# Substitutions in a minibinder against a Dolosigranulum pigrum regulator

The target was a helix-turn-helix transcriptional regulator from Dolosigranulum pigrum, possibly one domain of the full protein. Its binding site was largely helical, with aromatic and aliphatic side chains interspersed with polar ones.

Target sequence: MSVNKYIRCYRYLFSGNITLQTLADISHLSKYYISHSFKEEIGQSPIDYLNTQRIENAKILLESTNYSITEIARFTGFSSQSFFSQRFKEFIGQSPSHYRKQHVQSTSL

Starting 79-residue binder: PSSVEIIEEEFLDVMKEAIKEFAEVVEDEERKELLKAMKAAAKEFKEEVKNTPKNPKGLLKIILDYAVKFQTIFNMIKQ

Modelled complex:
């Protein structure tokens, strides 16, 4: 098996969609093991955990940069701004725009 | 080397290869700072793996954490 196959697979991790197959390839675990055992141990599915981490990165960018909401969605790996905004609101409790506005008010004291 | 050590080395190699590719083309100060952040993330990954019990599930969680961090920086440089 070529090391180049694994390098190309991991590179897609950085620039594309992360799938259950990608996680199986990286971890050398079966897809069934990943989907069931990860949730039991960590408390979320691997994909839900991934999206949680994406939202935490987006919070930092909202607080520390002037990138647009669309750009932040793209940088953090979301396929669309609308999906990003929905996930962000679900995890954080408010829209990305409202979060940014409230953070600027908090830090400008 | 154990299977956990192989997975760690393969993921670290991917991070290093991305850093090498960008190091050849980035010229402006903003992208240079992002490249420094990528290098720091690779170093942090190594330290976190060393400080975590070696099992495949623990390694997967760390890989997901750093894959997301790396993806964010990667996309910011690439734009």
């Amino acid at each position: 098996m070529s090391v180049n196959k694994y390098i190309r697979c991991y590179r897609y991790l950085f620039s594309g969609n992360i799938t259950l197959q990608t996680l199986a390839d990286i971890s050398h675990l079966s897809k069934y093991y990943i989907s069931h055992s990860f949730k039991e141990e960590i408390g979320q599915s691997p994909i839900d955990y991934l999206n949680t981490q994406r939202i935490e990165n987006a919070k930092i960018l909202l607080e520390s940069t002037n990138y647009s909401i669309t750009e932040i969605a793209r940088f953090t790996g979301f396929s669309s701004q609308s999906f990003f905004s929905q996930r962000f609101k679900e995890f954080i409790g408010q829209s990305p725009s409202h979060y940014r506005k409230q953070h600027v008010q908090s830090t400008s004291l | 080397p154990s299977s956990v050590e192989i997975i760690e080395e393969e993921f670290l190699d991917v991070m290093k290869e991305a850093i090498k590719e960008f190091a050849e083309v980035v010229e402006d100060e903003e992208r240079k700072e992002l490249l420094k952040a990528m290098k720091a993330a690779a170093k942090e990954f190594k330290e976190e793996v060393k400080n975590t019990p070696k099992n495949p599930k623990g390694l997967l969680k760390i890989i997901l954490d750093y894959a997301v961090k790396f993806q964010t920086i990667f996309n910011m440089i690439k734009q």

The binder's first helix lay against target Tyr10, Phe14 and His28, while its third ran past target Phe38 and Tyr49 toward Phe75. Nothing was measured in a laboratory: both structures and outcomes were computed.

Each candidate was built on the running best, initially the starting design. Substituted positions always belong to the binder, and their contact partners to the target.

## E17D, D65N and A67P

Binder Asp65 hydrogen-bonded to target Tyr49, while Glu17 grazed Arg11 and Ala67 grazed Leu13 and Phe14. With these substitutions, the binder was predicted to be a far looser partner. It could not be placed reliably, perhaps because proline disrupted helix 3.

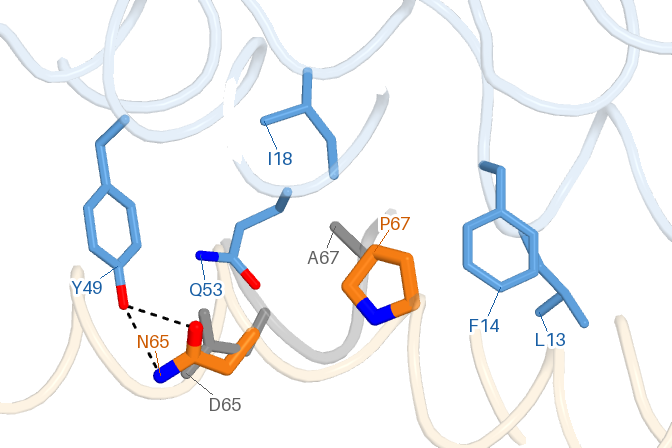
D65N and A67P near target Leu13, Phe14 and Tyr49, with old side chains gray, new ones orange and target residues blue. Dashes in these pictures mark polar contacts in a single prediction; the description keeps to bonds found in a majority of the models.

## E10Y, V14L and M76Y

Binder Glu10 hydrogen-bonded to target His28, Val14 touched Ile7, Tyr10 and Phe14, and Met76 lay against Leu61, Tyr67 and Phe75. Upon substitution, the complex was predicted to form far less readily. No dependable arrangement emerged, though three larger side chains may have crowded the interface.

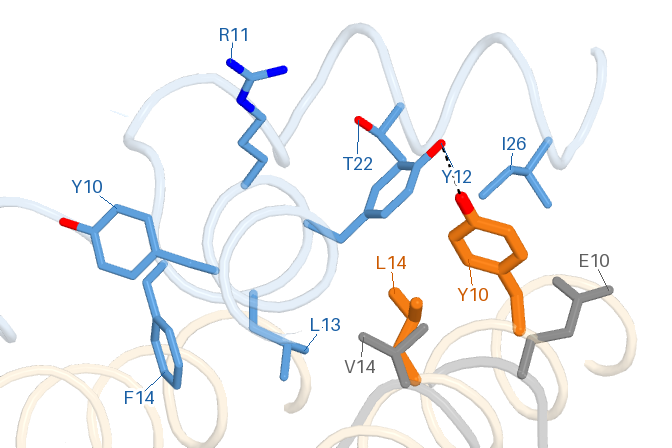
V14L and E10Y near target Tyr10, Phe14 and Ile26.

## E10D, E21R and Q71L

Binder Glu10 bonded to target His28, Glu21 formed a salt bridge with Arg11, and Gln71 hydrogen-bonded to Arg54 and the backbone around Phe14. Predicted binding went down. Asp10 kept its bond, but Arg21 lost steady contact and Leu71 merely touched Phe14, suggesting that the missing polar interactions mattered.

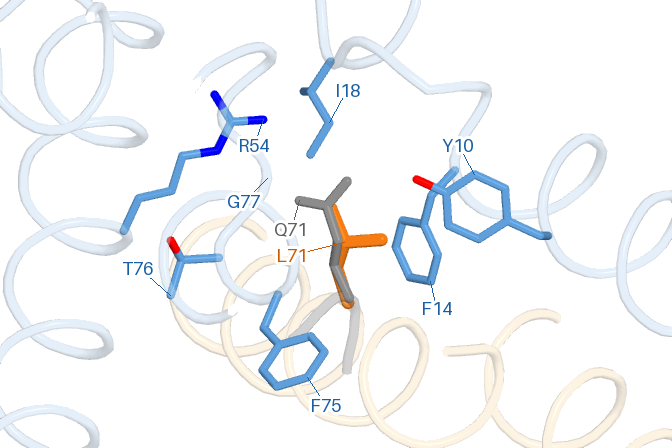
Q71L near target Phe14 and Arg54.

## A18Y, F70S and Q79E

Binder Ala18 and Phe70 both rested on target Phe14, and Gln79 on Phe75. This variant was dropped, with weaker predicted binding. Glu79 gained a salt bridge to Arg74, but Tyr18 met Arg11 instead of Phe14, and other Phe14 contacts disappeared. Disturbed packing around that ring may have outweighed the new charge pair.

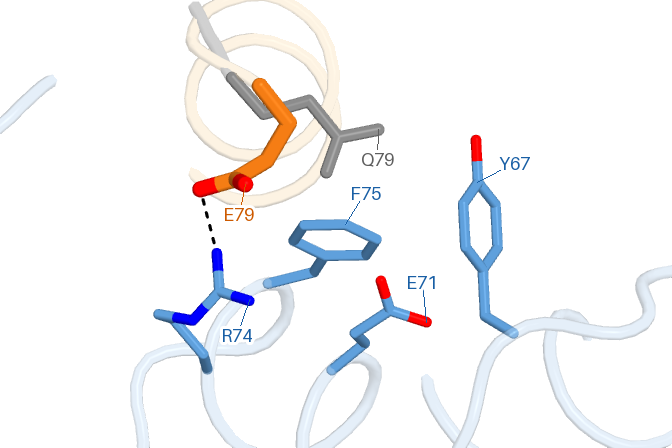
Q79E near target Arg74 and Phe75.

## E33Q, V68S and F74Y

Binder Glu33 had no lasting partner, Val68 touched target Leu50, Gln53 and Arg54, and Phe74 touched Phe14 and Ser15. There was reason to expect stronger binding, and this candidate became the running best.

Ser68 hydrogen-bonded to target Asn57, Tyr74 kept the old contacts, and Gln33 remained unengaged. A small hydroxyl group plausibly suited this polar patch, although the three substitutions were not separated.

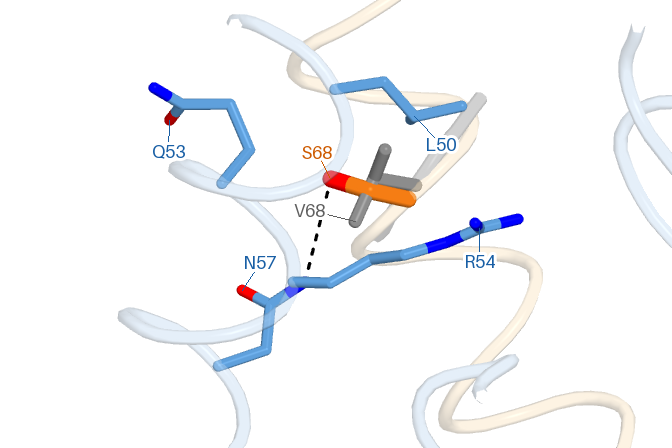
V68S near target Gln53 and Asn57.

## I7L, V14A and T72D

Binder Ile7 contacted target Ile26, Ser27 and His28, Val14 met Tyr10 and Phe14, and Thr72 met Phe75 and Thr76. The target was predicted to find this candidate a much looser partner. Leu7 lost His28 and Asp72 lost Phe75. New hydrogen bonds, from Asp72 to Asn57 and the Ala14 backbone to Tyr6, apparently did not compensate.

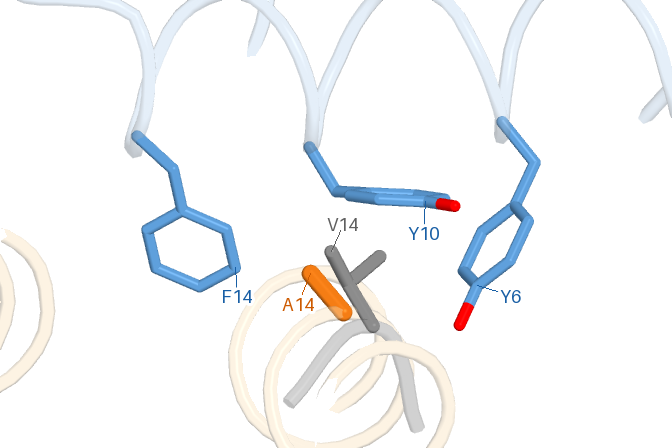
V14A near target Tyr6, Tyr10 and Phe14.

## L64T, A67D and K69R

Binder Leu64 sat among target Leu23, Phe38, Pro46, Tyr49 and Leu50, whereas Ala67 brushed Leu13 and Lys69 brushed Asn57. The modelled complex formed far less readily. The binder shifted, Thr64 retained only Tyr49 and Leu50, and Asp67 bonded to Tyr10. Polar groups probably fitted this hydrophobic surface poorly, since burial strips them of water.

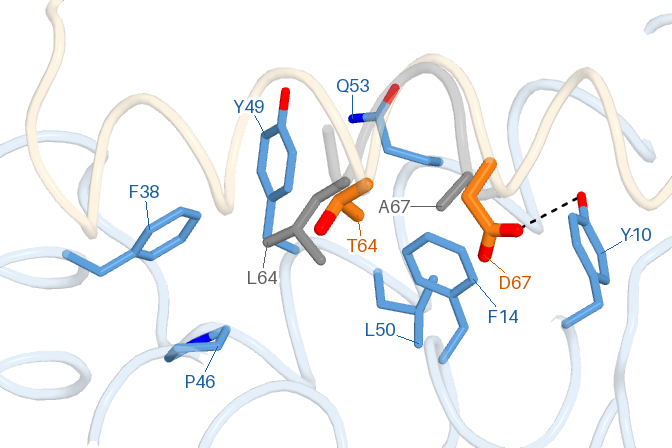
L64T and A67D near target Tyr10, Phe38 and Tyr49.

## K61W and N75G

Binder Lys61 hydrogen-bonded to target Tyr49, and Asn75 to the backbone of Arg74 and Phe75. Computed binding fell sharply. Trp61 lay against Phe38, Ile42 and Tyr49, but Gly75 scarcely reached Phe75. Glycine removed side-chain hydrogen bonds and may also have loosened the helix, though tryptophan could have shared the blame.

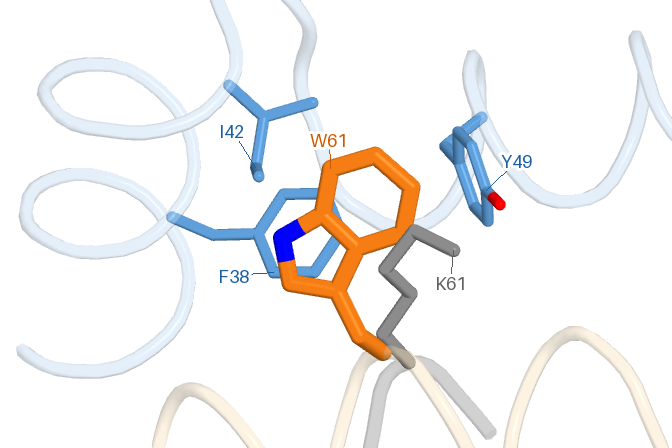
K61W near target Phe38, Ile42 and Tyr49.

## E10A and S68A

In the running best, Glu10 touched target Tyr6 and Ser68 bonded to Asn57. The variant brought no clear predicted gain or loss and was set aside. Ala10 touched Tyr6 and Tyr10, while Ala68 met Gln53 and kept the backbone bond to Asn57. Small size at position 68 may therefore have mattered more than the hydroxyl.

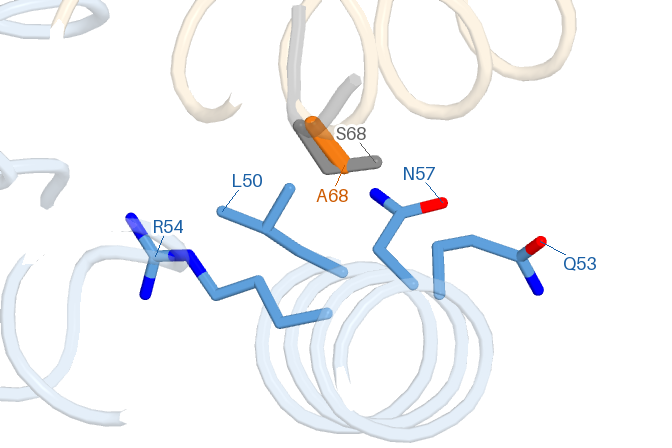
S68A near target Gln53 and Asn57.

## T72R and Y74K

Binder Thr72 rested against target Phe75 and Thr76, and Tyr74 against Phe14 and Ser15. Binding was expected to be much weaker. Without a reliable placement, contacts could not explain this, although both substitutions introduced long, charged side chains at packing positions.

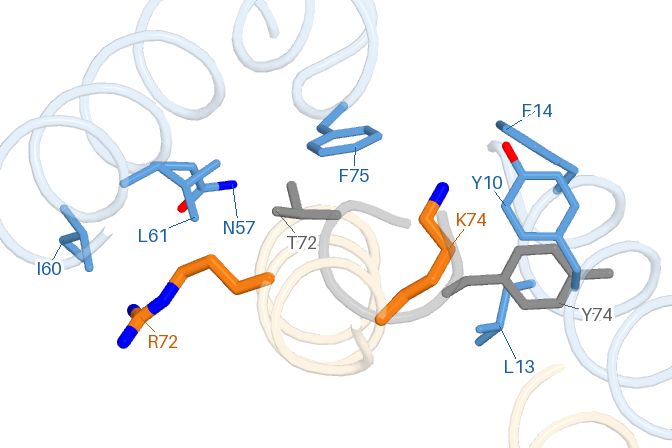
T72R and Y74K near target Phe14, Asn57 and Phe75.

## I7L, V14I and L64E

Binder Ile7 lay along target Ile26 to His28, Val14 touched Tyr10 and Phe14, and Leu64 occupied the hydrophobic patch around Phe38. The result was a far looser predicted partner. The binder moved, with Leu7 meeting Leu23 and Ile26, Ile14 meeting Cys9, and Glu64 losing Leu23 and Phe38. This second setback involving a polar residue 64 suggested a need for hydrophobic bulk there.

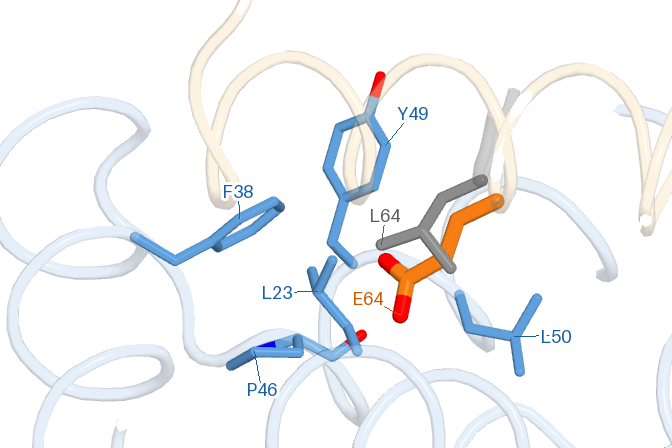
L64E near target Leu23, Phe38 and Tyr49.

## Q71L and M76Y

Binder Gln71 bonded to target Arg54, and Met76 nestled against Leu61, Tyr67 and Phe75. Upon substitution, the complex was predicted to form much less readily, and its geometry was uncertain. Leucine could not supply the hydrogen bond, and a rigid tyrosine may not have fitted where flexible methionine had.

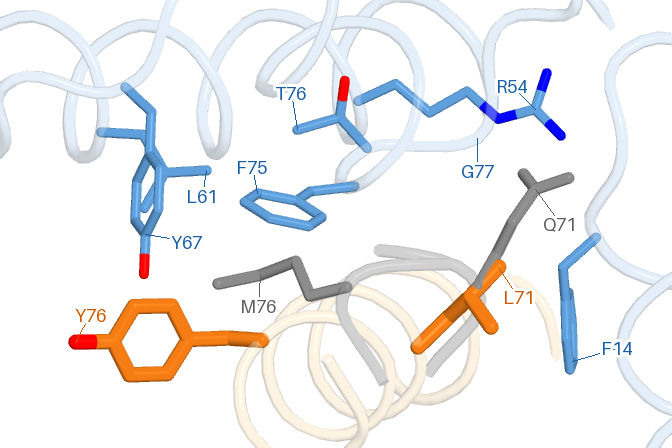
Q71L and M76Y near target Arg54, Tyr67 and Phe75.

## E30Q, K57L and A67L

Binder Glu30, in helix 2, bonded to target Tyr67. In helix 3, Lys57 formed a salt bridge with Glu41 and Ala67 hardly reached Leu13. Predicted binding went up, making this the running best.

Leu57 spread across target Tyr33, Ser37, Phe38 and Glu41, and Leu67 reached Leu13, Phe14 and Ile18, while Gln30 only grazed Tyr67. The added nonpolar packing probably outweighed the lost polar bonds, which often contribute little when exposed to water.

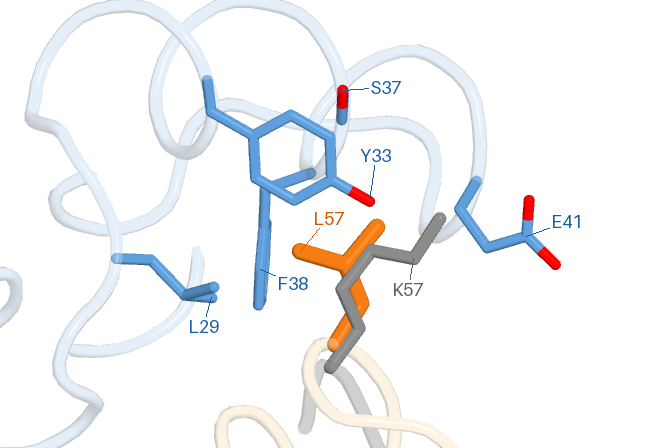
K57L near target Tyr33, Phe38 and Glu41.

## E10K, N55T and M76V

Binder Glu10 bonded to target His28, loop residue Asn55 had no regular partner, and Met76 touched Leu61, Tyr67 and Phe75. The variant was predicted to bind less well and was discarded. Lys10 still bonded to His28 and Thr55 stayed free, but Val76 fell short of Leu61. These modest changes did not establish a cause.

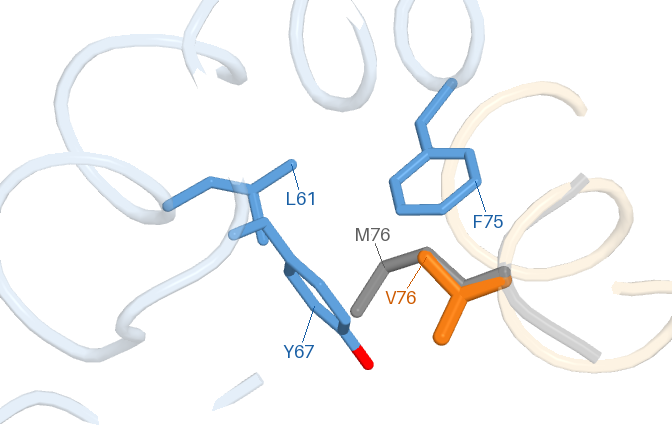
M76V near target Leu61, Tyr67 and Phe75.

## F11L, V14S and I77R

Binder Phe11 touched target Leu13, Val14 touched Tyr10, Leu13 and Phe14, and Ile77 made no persistent contact. There was reason to expect far weaker binding. Leu11 and Ser14 each met only Phe14, and Arg77 stayed off the target. Thinner packing along helix 1 or an effect on the binder's own fold could have been responsible.

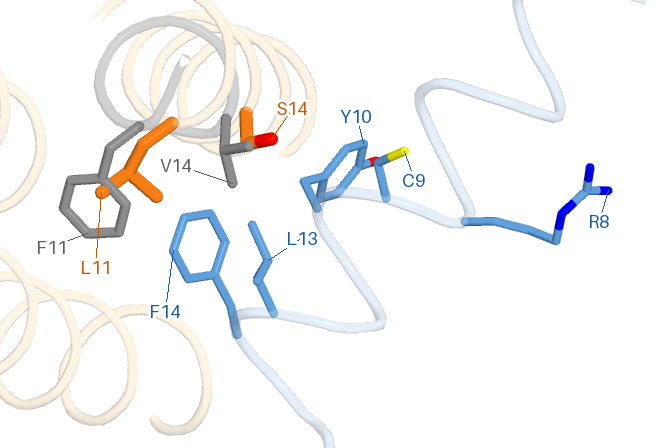
V14S and F11L near target Tyr10, Leu13 and Phe14.

## D65H and Y74I

Binder Asp65 bonded to target Tyr49, and Tyr74 lay against Tyr10 and Phe14. The target was predicted to find this candidate a tighter partner, so it became the running best.

His65 hydrogen-bonded to target Gln53, and Ile74 kept only Phe14. Target Tyr10 gained contacts with binder Glu17 and Phe22. The smaller residue 74 may have let helix 1 settle around Tyr10, although the histidine could also have contributed.

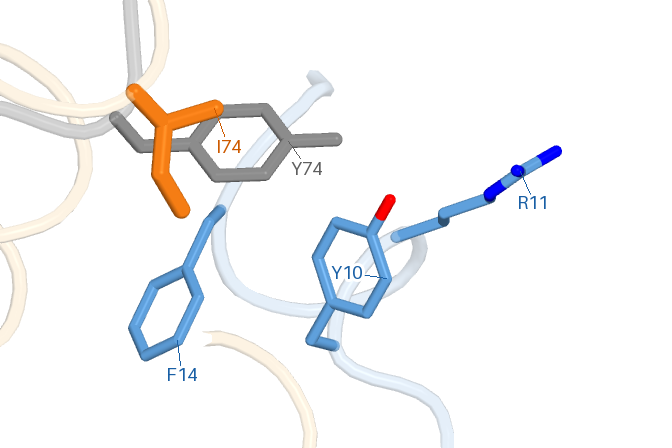
Y74I near target Tyr10 and Phe14.

## V14S, K61A and M76V

Binder Val14 contacted target Arg8, Tyr10, Leu13 and Phe14, Lys61 lay across Phe38, Ile42 and Tyr49, and Met76 reached Leu61. The modelled complex formed about as readily, leaving the running best unchanged.

Ser14 bonded to the backbone of target Cys9 and Tyr10, Ala61 kept lysine's partners, and Val76 again lost Leu61. Thus V14S and M76V, both seen in poorer candidates, appeared tolerable in this setting.

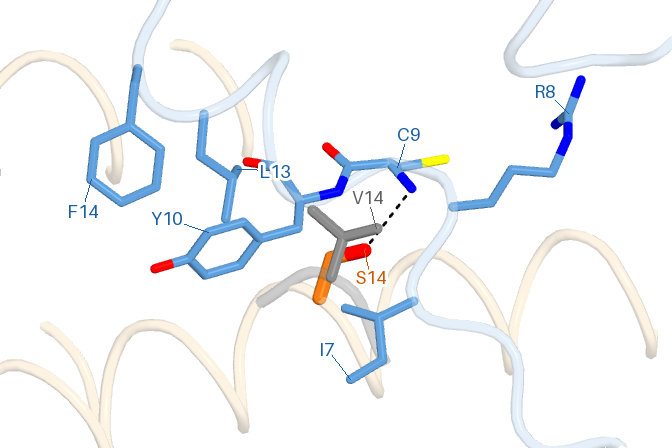
V14S near target Cys9 and Tyr10.

## E10Q and L67F

Binder Glu10 bonded to target His28, and Leu67 touched Phe14 and Ile18. Predicted binding stayed about level, and neither substitution was kept. Phe67 additionally reached Leu13 and Leu50, while Gln10 lost His28, so gains and losses may have cancelled.

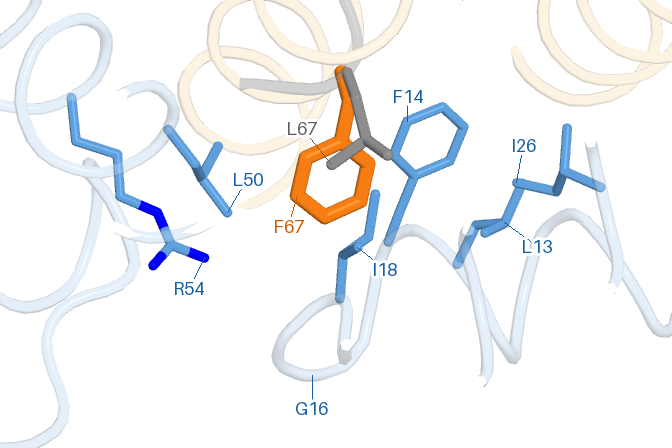
L67F near target Leu13, Phe14, Ile18 and Leu50.

## E17K, K61N and I74K

Binder Glu17 bonded to the backbone of target Tyr10, Lys61 touched Phe38, Ile42 and Tyr49, and Ile74 touched Phe14. This variant was dropped for much weaker predicted binding. Lys17 lost the backbone bond and Asn61 lost Phe38, though it bonded to Tyr49. Lys74 bonded to the Phe14 backbone, but its charge may have been costly amid hydrophobic packing.

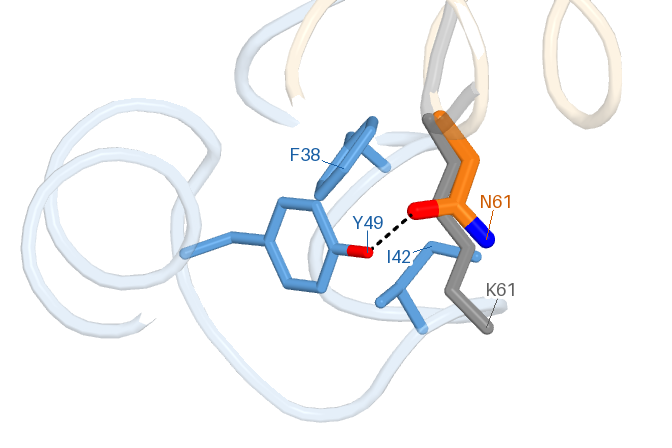
K61N near target Phe38, Ile42 and Tyr49.

## E30Q, E33Q, K57L, D65H, A67L, V68S and F74I together

The overall best design carried these seven substitutions, with position 74 passing through tyrosine. Its modelled interface was confident, and its predicted binding was far better than at the start.

Final sequence: PSSVEIIEEEFLDVMKEAIKEFAEVVEDEQRKQLLKAMKAAAKEFKEEVKNTPKNPLGLLKIILHYLSKFQTIINMIKQ

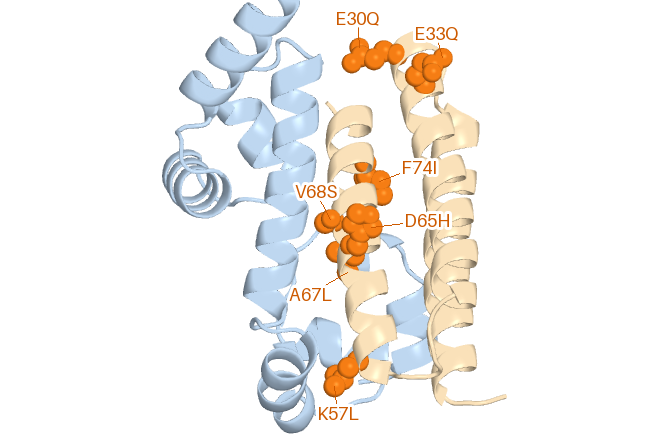
The final complex, with the target pale blue, the binder pale orange and side chains that differ from the start as orange spheres.

The predictions favored a hydrophobic face on binder helix 3, with Leu57, Leu60 and Leu64 around target Phe38, and Leu67, Phe70 and Ile74 around target Phe14. Binder Phe11, Val14 and Ala18 completed that second cluster from helix 1, while binder Thr72 and Met76 covered target Phe75.

Favored polar residues had specific partners: binder His65 with target Gln53, a small residue 68 with Asn57, Gln71 with Arg54 and nearby backbone, and Asn75 with the backbone of Arg74 and Phe75. Binder positions 10, 14, 61 and 76 accepted some smaller residues, depending on context.

Because substitutions came in groups, the cautions remained inferences. The predictions favored avoiding proline or glycine in helix 3, polar residues at 64, charges at 67, 72 or 74, leucine at 71 and tyrosine at 76.